Antibody variants against a ParE-like toxin

The target is a ParE-like toxin domain-containing protein from a Poribacteria bacterium, possibly just one domain of it: MEHIPDEDFWEFAEKLPRKIQKRIPQKFELLRRHPRHPSLNFKKVGPRLWSIRITKGYRALALEKDDTFVWNWVGKHDEYMRRIP

The starting binder is an antibody Fv: VH: EVQLVQSGAEVKKPGESLKISCKGSGYNSIYYPIAWVRQMPGKGLEWMGMIGLKKLRTRYSPSFQGQVTISADKSITTAYLQWSSLKASDTAMYYCARVNYVFRQLLDYWGQGTLVTVSS VL: DIVMTQTPLSSPVTLGQPASISCRSSQSLSEPDVWTLLSWLQQRPGQPPRLLIYKASDRFSGVPDRFSGSGAGTDFTLKISRVEAEDVGVYYCMQNDILPLTFGGGTKVEIK

Predicted starting complex, target first:
């Protein structure tokens, strides 16, 4: 399973506090090596929609396509709650 | 295997236009921007800018903003670097490189280079 | 812009002996619990740059283990434990944390 943050993902990420931006690559390395690590909370939250926890207040979302997860959003928990069914 | 193949060397006169290319293969190109890097004769490396292949969004180094145009044709996974009017000071080797967003803006794979010579 | 300063400018080395290259950034590239986004590139004579080290210390695919990177904050080091003839070339550090991407001035490694 491949995990790819796309152009849209980084456009959202650039608007976040720098400390959060710098944590994102570290979370993606953890996701690739240990996708079931408890700190990630990697889970399906809708049809083909998956999430991980970046920090307490920040989440990322992906769409599952074939054997790839395309991460296309990252942001605050409040907006995350509005984007999941 | 990831490959970046650049167009061939160019010999030009001042004032002429030029467009050089960089074609990527062996990966899903819409997820990896292409960066351009200049190396003047006997000098180090300078990041000129980059372009994403999904939305064609460009980011330029302040030193190169307005001096060159970066563009792409995503249907053939090709990025371009373009001058409207070359100067002798544009004589350099130009490399393209793939940007890996997993590691922020890591330049992980590089093209072979395109030598541009601008002389009278 | 983050200025990257390399020393030495030239490093002549006897074949089989170690080489050590320093890179200093004008501002810290390190923060607690995040990656240090500092890379090392090799440019052999007449060839394009290739990635050797990323995240300050991780070797890229296909890079021999005689190459190692270390450092944090503003001070970084690339070491070649036993220099081979194929290691001749110019080595660059690069910070890939903040745009614009910036490179050190390069260190030429040559066999004496």
């Amino acid at each position: 399973m491949e995990h790819i943050p796309d152009e849209d993902f980084w456009e959202f990420a650039e608007k976040l506090p720098r400390k959060i931006q710098k944590r994102i690559p570290q979370k993606f390395e953890l996701l690739r090596r240990h996708p079931r690590h408890p700190s990630l909370n990697f889970k399906k939250v809708g049809p083909r929609l998956w999430s991980i926890r970046i920090t307490k207040g920040y989440r990322a979302l992906a769409l599952e396509k074939d054997d790839t997860f395309v991460w296309n959003w990252v942001g605050k928990h409040d907006e995350y709650m509005r984007r999941i069914p | 295997e990831v490959q970046l193949v650049q167009s061939g060397a160019e010999v030009k006169k001042p004032g002429e236009s030029l467009k050089i290319s960089c074609k990527g293969s062996g990966y899903n190109s819409i997820y990896y921007p292409i960066a351009w890097v200049r190396q003047m004769p006997g000098k180090g490396l300078e990041w000129m800018g980059m372009i994403g292949l999904k939305k064609l969004r460009t980011r330029y180094s302040p030193s190169f903003q307005g001096q060159v145009t970066i563009s792409a044709d995503k249907s053939i996974t090709t990025a371009y670097l373009q001058w409207s009017s070359l100067k002798a000071s544009d004589t350099a080797m130009y490399y393209c490189a793939r940007v890996n967003y997993v590691f922020r803006q890591l330049l992980d794979y590089w093209g072979q280079g395109t030598l541009v010579t601008v002389s009278s | 812009d983050i200025v990257m300063t390399q020393t030495p400018l030239s490093s002549p080395v006897t074949l089989g002996q170690p080489a050590s290259i320093s890179c200093r950034s004008s501002q810290s590239l390190s923060e607690p619990d995040v990656w240090t986004l500092l890379s090392w590139l090799q440019q052999r004579p007449g060839q394009p740059p290739r990635l050797l080290i990323y995240k300050a210390s991780d070797r890229f695919s296909g890079v021999p283990d005689r190459f190692s990177g270390s450092g944090a904050g503003t001070d970084f080091t690339l070491k070649i434990s036993r220099v081979e003839a194929e290691d001749v070339g110019v080595y660059y550090c690069m910070q890939n944390d903040i745009l614009p991407l910036t490179f050190g001035g390069g260190t030429k490694v040559e066999i004496k």

The site is mostly helical. The heavy chain faces an acidic stretch of the target (Asp6, Glu7, Asp8, Glu11, Glu14) and its hydrophobic Ile4, Pro5 and Trp10. The light chain covers target Arg18, Lys22, Pro25, Gln26 and Glu29. Antibody residues are marked heavy or light and numbered sequentially along each chain; unmarked residues belong to the target.

All structures and binding effects here are computed, not measured. Each variant is made from and compared with the working design, the best so far, and only improvements are carried forward.

The first variant changes heavy Tyr101 to Arg in CDR-H3, where the tyrosine rests against Trp10. The predicted effect is positive, and the substitution is kept. Arginine preserves that contact and adds a salt bridge to Glu14, while light Trp35 gains a backbone hydrogen bond with Gln26. The charge pairing may help, as may exchanging a rigid ring for a flexible chain.

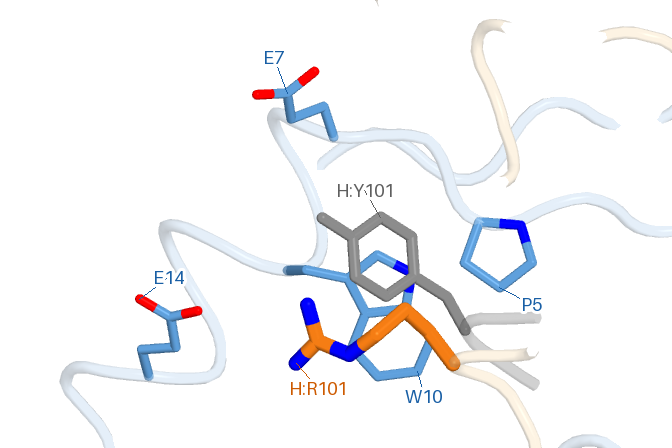
Heavy Tyr101 (gray, old) to Arg (orange, new), with target Trp10 and Glu14 in blue. Only one of the repeated predictions is pictured each time, with dashes for its possible hydrogen bonds; the text follows the consensus of the predictions, so the two can differ.

Light Asp33 to Met alters a CDR-L1 residue that makes a backbone hydrogen bond with Gln26. Predicted binding is reduced. The bond survives, so the contacts do not explain the loss.

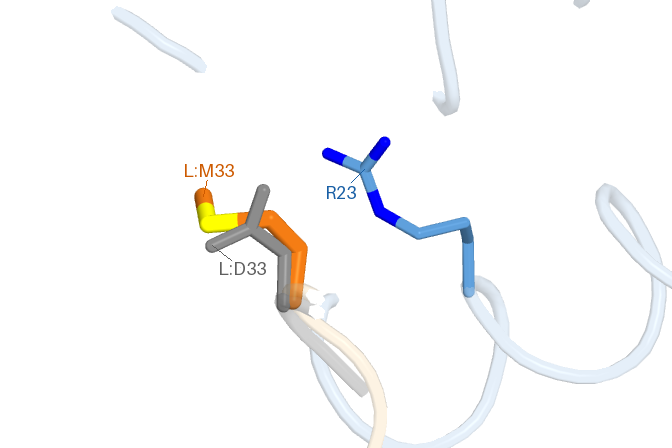
Light Asp33 to Met, with target Arg23.

Heavy Tyr31 to Met replaces a CDR-H1 ring lying against Ile4 and Asp6. This is predicted to be harmful. Methionine retains only the Ile4 contact, suggesting that the broad ring covers this patch better.

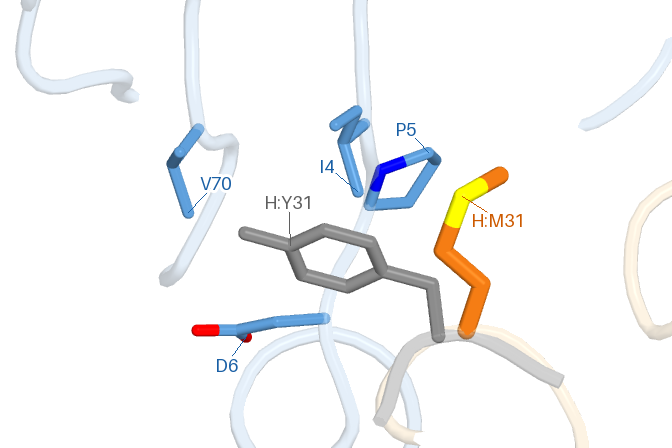
Heavy Tyr31 to Met, with target Ile4 and Asp6.

In CDR-H3, heavy Val102 to Lys changes a residue that touches Pro5. Predicted binding is essentially unchanged. Lysine gives up that contact and sits near the likewise positive Arg32, so the position appears tolerant.

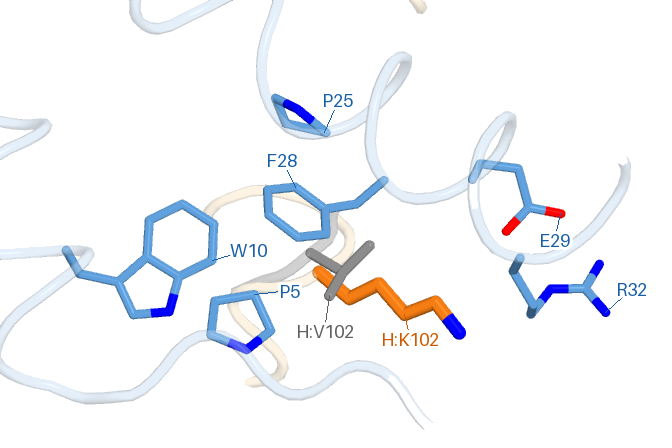
Heavy Val102 to Lys, with target Pro5 and Arg32.

A CDR-H2 variant pairs heavy Leu53 to Tyr with heavy Arg59 to His. The leucine grazes Glu7, and the arginine forms a salt bridge with Glu14. The pair is predicted to be harmless. Tyrosine also just grazes Glu7, and histidine hardly reaches Glu14. The lost bridge may be dispensable because heavy Arg101 also pairs with Glu14.

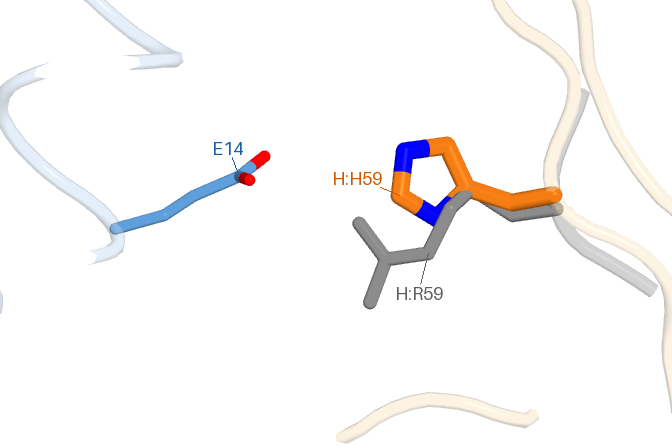
Heavy Arg59 to His, with target Glu14.

Light Glu31 to Asp shortens a CDR-L1 side chain that lies along Lys22 and forms a salt bridge with it. The predicted effect is neutral. Aspartate loses the packing but holds the bridge, which may be all this position needs.

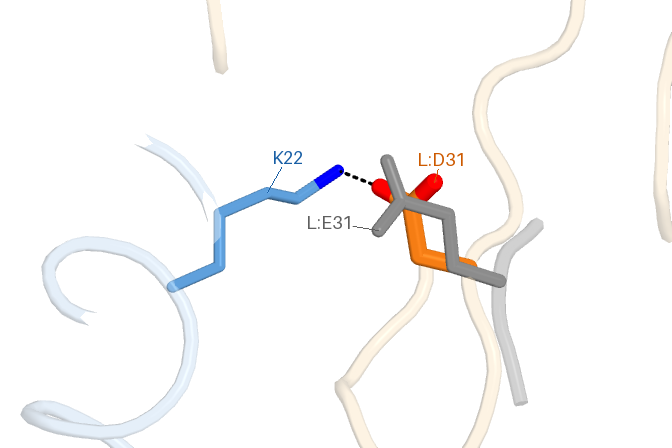
Light Glu31 to Asp, with target Lys22.

Heavy Lys54 to Asp comes with heavy Arg101 to Met. The lysine, in CDR-H2, bridges to Asp6 and Asp8 and meets Glu7 through packing and a backbone hydrogen bond; the arginine engages Trp10 and Glu14. Predicted binding stays about the same. Aspartate keeps the Glu7 contacts despite their like charges, and methionine still touches Trp10. Both positions lose their salt bridges, and heavy Lys55 lets go of Glu11. The contacts do not explain why this costs so little.

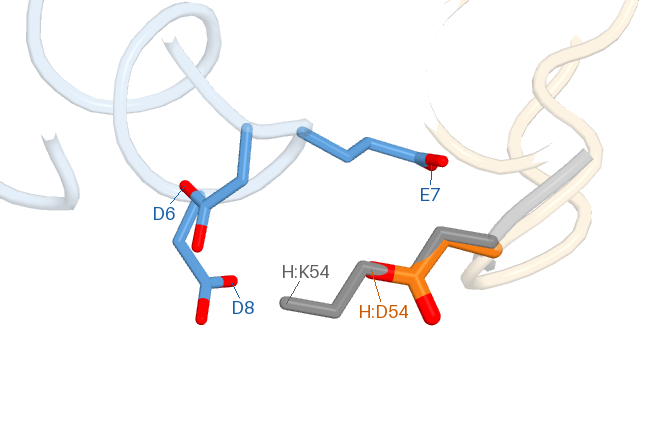
Heavy Lys54 to Asp, with target Asp6, Glu7 and Asp8.

Light Trp35 to His shrinks a CDR-L1 residue that covers Pro25, Gln26 and Glu29 and has a backbone hydrogen bond with Gln26. The change is predicted to be harmless. Histidine still lies against Pro25 and Gln26, and a new hydrogen bond to Glu29 may offset the lost contacts.

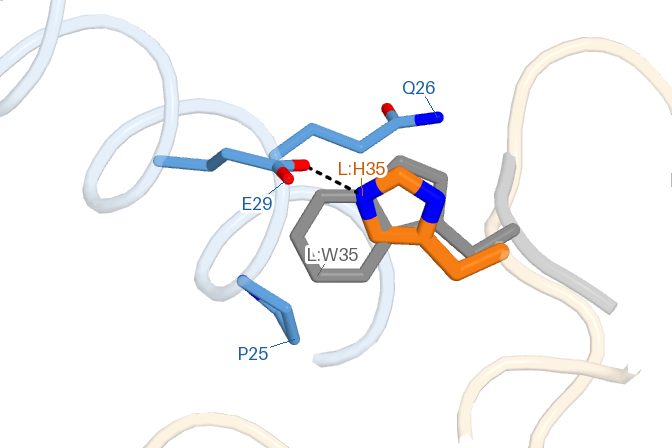
Light Trp35 to His, with target Pro25, Gln26 and Glu29.

Light Trp35 to Ile replaces the same ring, together with light Ile98 to Gln in CDR-L3, where the isoleucine leans on Arg18. Predicted binding is improved, and both enter the working design. Light Ile35 touches Pro25 and Gln26, and light Gln98 stays against Arg18. However, light residues 33 and 35 lose their hydrogen bonds with Gln26, and light Asp58 comes near the like-charged Glu29. A polar glutamine might suit Arg18 better, but the contacts offer no clear explanation, and neither substitution can be credited alone.

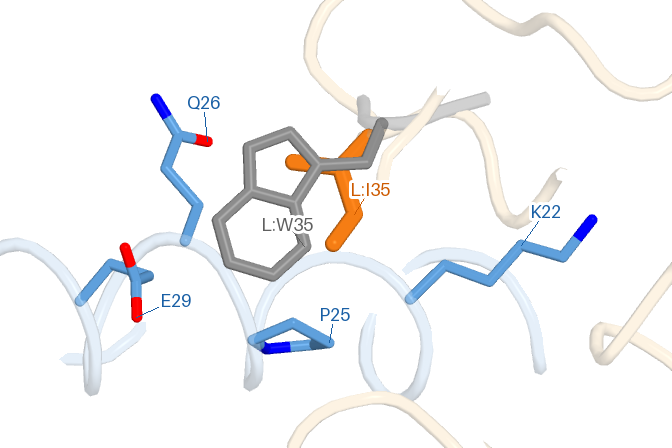
Light Trp35 to Ile, with target Pro25, Gln26 and Glu29.

Heavy Tyr31 to Glu revisits the ring over Ile4 and Asp6. The predicted effect is negative. Glutamate touches both, and heavy Asn28 now reaches Ile4 as well. Losing the aromatic surface probably matters, and an acid beside Asp6 may add to the cost.

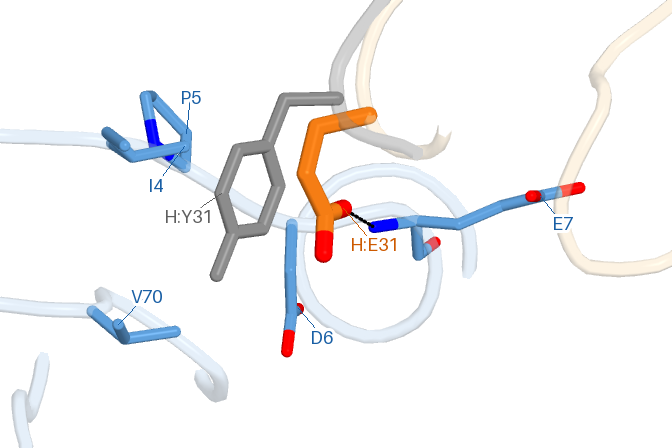
Heavy Tyr31 to Glu, with target Ile4, Asp6 and Glu7.

Heavy Tyr31 to Leu is combined with heavy Lys54 to Asn, changing that ring and the lysine that engages Asp6, Glu7 and Asp8. Together they are predicted to diminish binding. Leucine touches Ile4 and Asp6, while asparagine retains only the backbone hydrogen bond with Glu7. This fits a preference for tyrosine, though either substitution could be responsible.

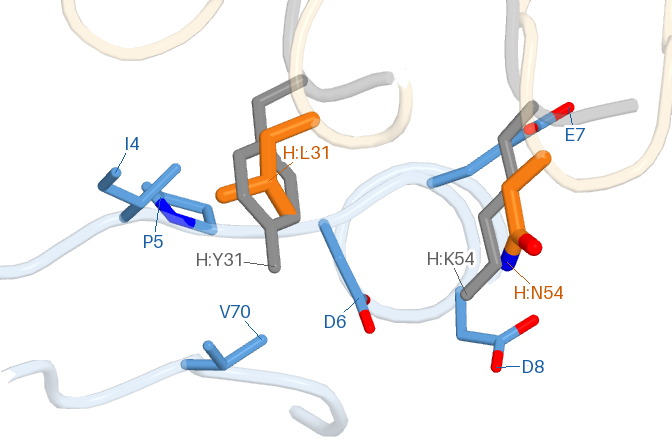
Heavy Tyr31 to Leu and heavy Lys54 to Asn, with target Ile4, Asp6, Glu7 and Asp8.

Heavy Gln105 to Tyr changes a CDR-H3 residue with no consistent target contact. It is predicted to be helpful and is carried forward. Tyrosine only brushes Glu14, and light Asp97 loses a salt bridge to Arg18, so the contacts leave this gain unexplained.

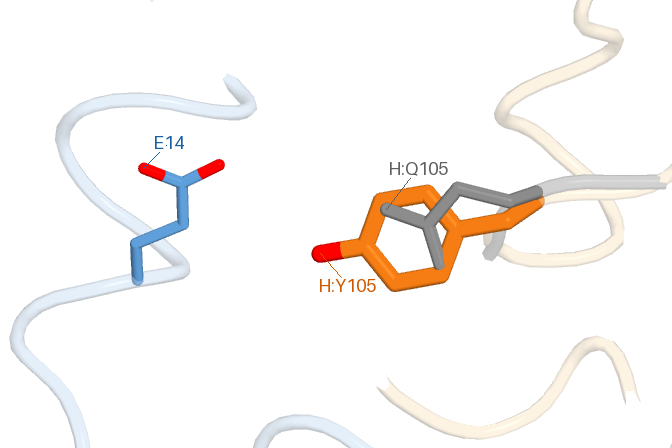
Heavy Gln105 to Tyr, with target Glu14.

Heavy Val102 to Phe accompanies light Asp97 to Gln. The valine touches Pro5, and the aspartate, in CDR-L3, forms a salt bridge with Lys22. Predicted binding is about unchanged. Phenylalanine settles against Phe28, Glu29 and Arg32, while glutamine scarcely meets Lys22. Elsewhere, heavy Tyr31 reaches Val70 and light Asp33 reaches Arg23, but light Lys55 nears the positive Arg32 and heavy Arg101 loses its Glu14 bridge. Added packing may balance poorer charge pairing.

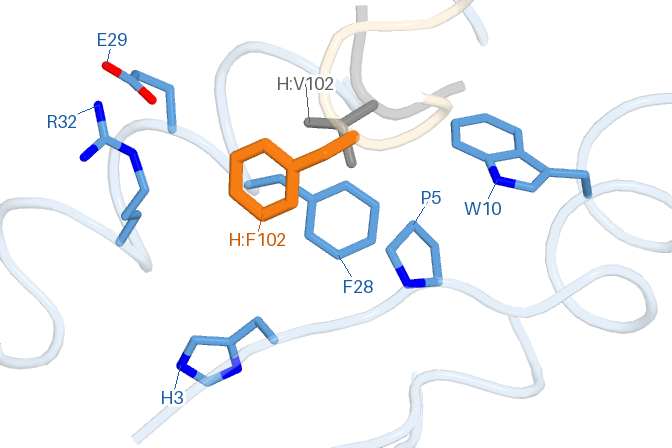
Heavy Val102 to Phe, with target Phe28, Glu29 and Arg32.

Another variant joins heavy Arg104 to Tyr with light Ile35 to Trp. The arginine, in CDR-H3, lies near the like-charged Arg18, and the isoleucine touches Pro25 and Gln26. The predicted effect is neutral. Tyrosine packs against Gln21 and hydrogen-bonds to it, and tryptophan recovers its earlier contacts. Light Asp97 gains a salt bridge and a backbone hydrogen bond with Arg18, while light Lys55 loses its packing and bridge with Glu29. These shifts may cancel.

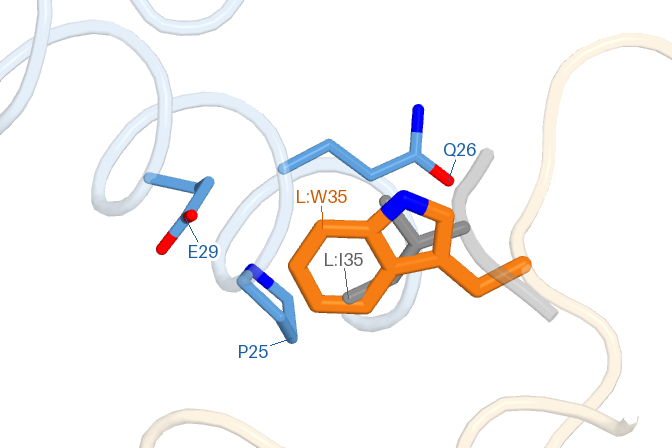
Light Ile35 to Trp, with target Pro25, Gln26 and Glu29.

Light Ile35 to Trp, again at Pro25 and Gln26, is now paired with light Leu37 to Phe, at a CDR-L1 position lacking any stable target contact. This is predicted to boost binding greatly, and both are kept. Tryptophan covers Pro25, Gln26 and Glu29 and restores its backbone hydrogen bond, phenylalanine joins it on Pro25, and light Lys55 again leaves Glu29. Aromatic faces pack well against proline, which may explain the gain. Since tryptophan brought no net benefit in the previous pairing, the phenylalanine or the combination probably matters.

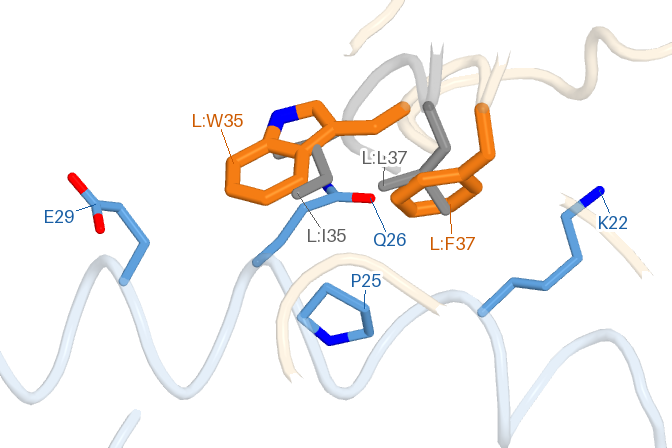
Light Ile35 to Trp and light Leu37 to Phe, with target Pro25, Gln26 and Glu29.

Light Phe37 to Tyr adds a hydroxyl to the ring resting on Pro25. It is predicted to be harmless. Tyrosine packs against Lys22 instead and hydrogen-bonds to its backbone, apparently an even trade.

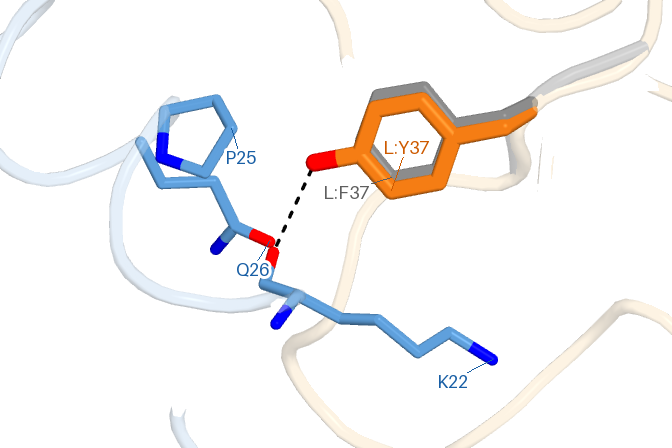
Light Phe37 to Tyr, with target Lys22 and Pro25.

Heavy Arg104 to Trp comes with light Trp35 to Pro. The arginine, still near Arg18, now hydrogen-bonds to Gln21 and lies against Lys22 and Pro25; the light tryptophan covers Pro25, Gln26 and Glu29. Predicted binding is sharply reduced. Heavy Trp104 touches Trp10, Gln21 and Pro25, light Pro35 touches only Gln26, and neither keeps its predecessor's hydrogen bond. Salt bridges return between light Lys55 and Glu29 and between light Asp97 and Arg18, while heavy Arg57 stops packing against Glu11. Proline may distort the loop as well as cover less surface, but the bulky heavy Trp104 could share the blame.

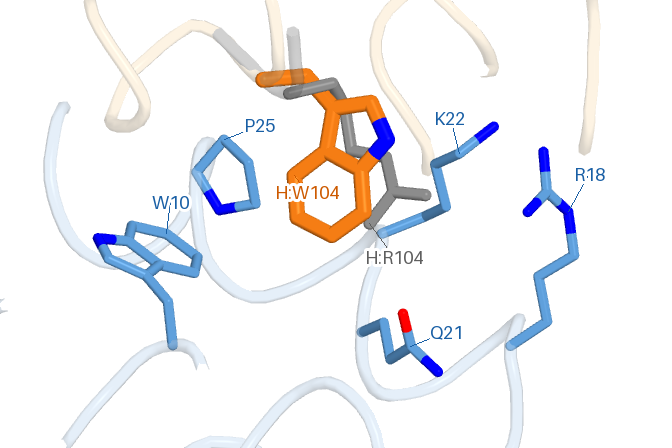
Heavy Arg104 to Trp, with target Trp10, Gln21 and Pro25.

Heavy Gly52 to His and heavy Val102 to Ala change a CDR-H2 glycine that skims Glu7 and the valine on Pro5. Predicted binding stays level. Histidine packs against Glu7, and alanine only brushes Pro25. Heavy Arg57 gains a bridge to Glu7 and light Val34 meets Arg23, while heavy Lys55 loses its packing on Glu11. Gains and losses plausibly balance.

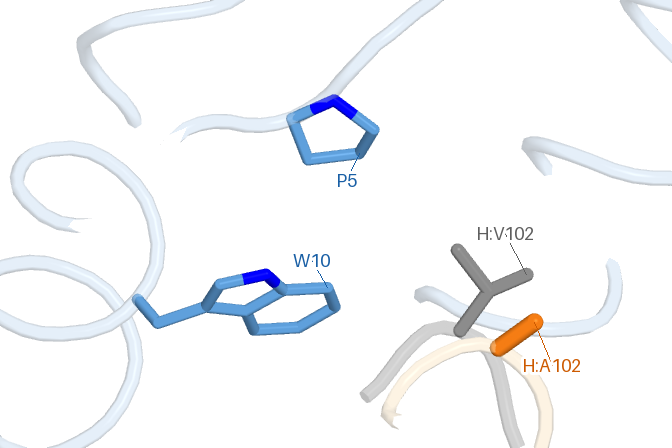
Heavy Val102 to Ala, with target Pro5 and Trp10.

The best design overall carries heavy Tyr101 to Arg, heavy Gln105 to Tyr, light Leu37 to Phe and light Ile98 to Gln, with light Trp35 back in place. Its predicted binding is greatly improved over the start, and its interface is modelled with confidence.

Its sequence is: VH: EVQLVQSGAEVKKPGESLKISCKGSGYNSIYYPIAWVRQMPGKGLEWMGMIGLKKLRTRYSPSFQGQVTISADKSITTAYLQWSSLKASDTAMYYCARVNRVFRYLLDYWGQGTLVTVSS VL: DIVMTQTPLSSPVTLGQPASISCRSSQSLSEPDVWTFLSWLQQRPGQPPRLLIYKASDRFSGVPDRFSGSGAGTDFTLKISRVEAEDVGVYYCMQNDQLPLTFGGGTKVEIK

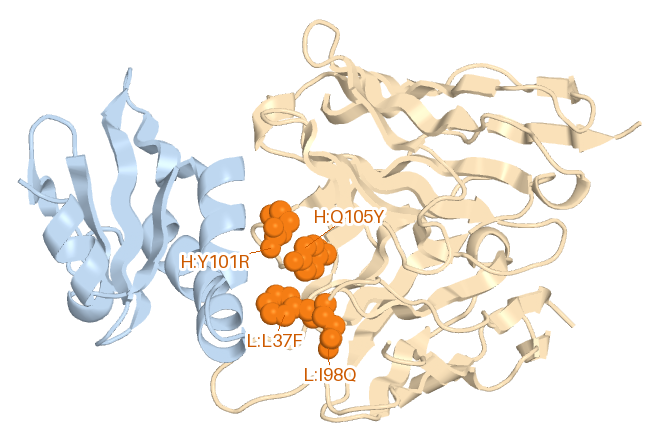
The final complex, with the target pale blue, the binder pale orange and side chains that differ from the start as orange spheres.

For this target, the predictions favor aromatic packing at two patches: heavy Tyr31 over Ile4 and Asp6, and light Trp35 with phenylalanine or tyrosine at light 37 along the helix bearing Pro25. They also favor arginine over tyrosine at heavy 101, beside Trp10 and Glu14, and, for unclear reasons, heavy Tyr105 and light Asp33.

Around these, the favored design matches charges. Heavy Lys54, Lys55, Arg57 and Arg59 face the acidic stretch, light Glu31 and light Asp97 pair with Lys22, and polar light Gln98 lies against Arg18. Several of these salt bridges can be lost with little net predicted cost, and heavy 102 accepts varied side chains. The predictions argue against replacing heavy Tyr31 with the nonaromatic residues tried, putting methionine at light 33, or combining proline at light 35 with tryptophan at heavy 104.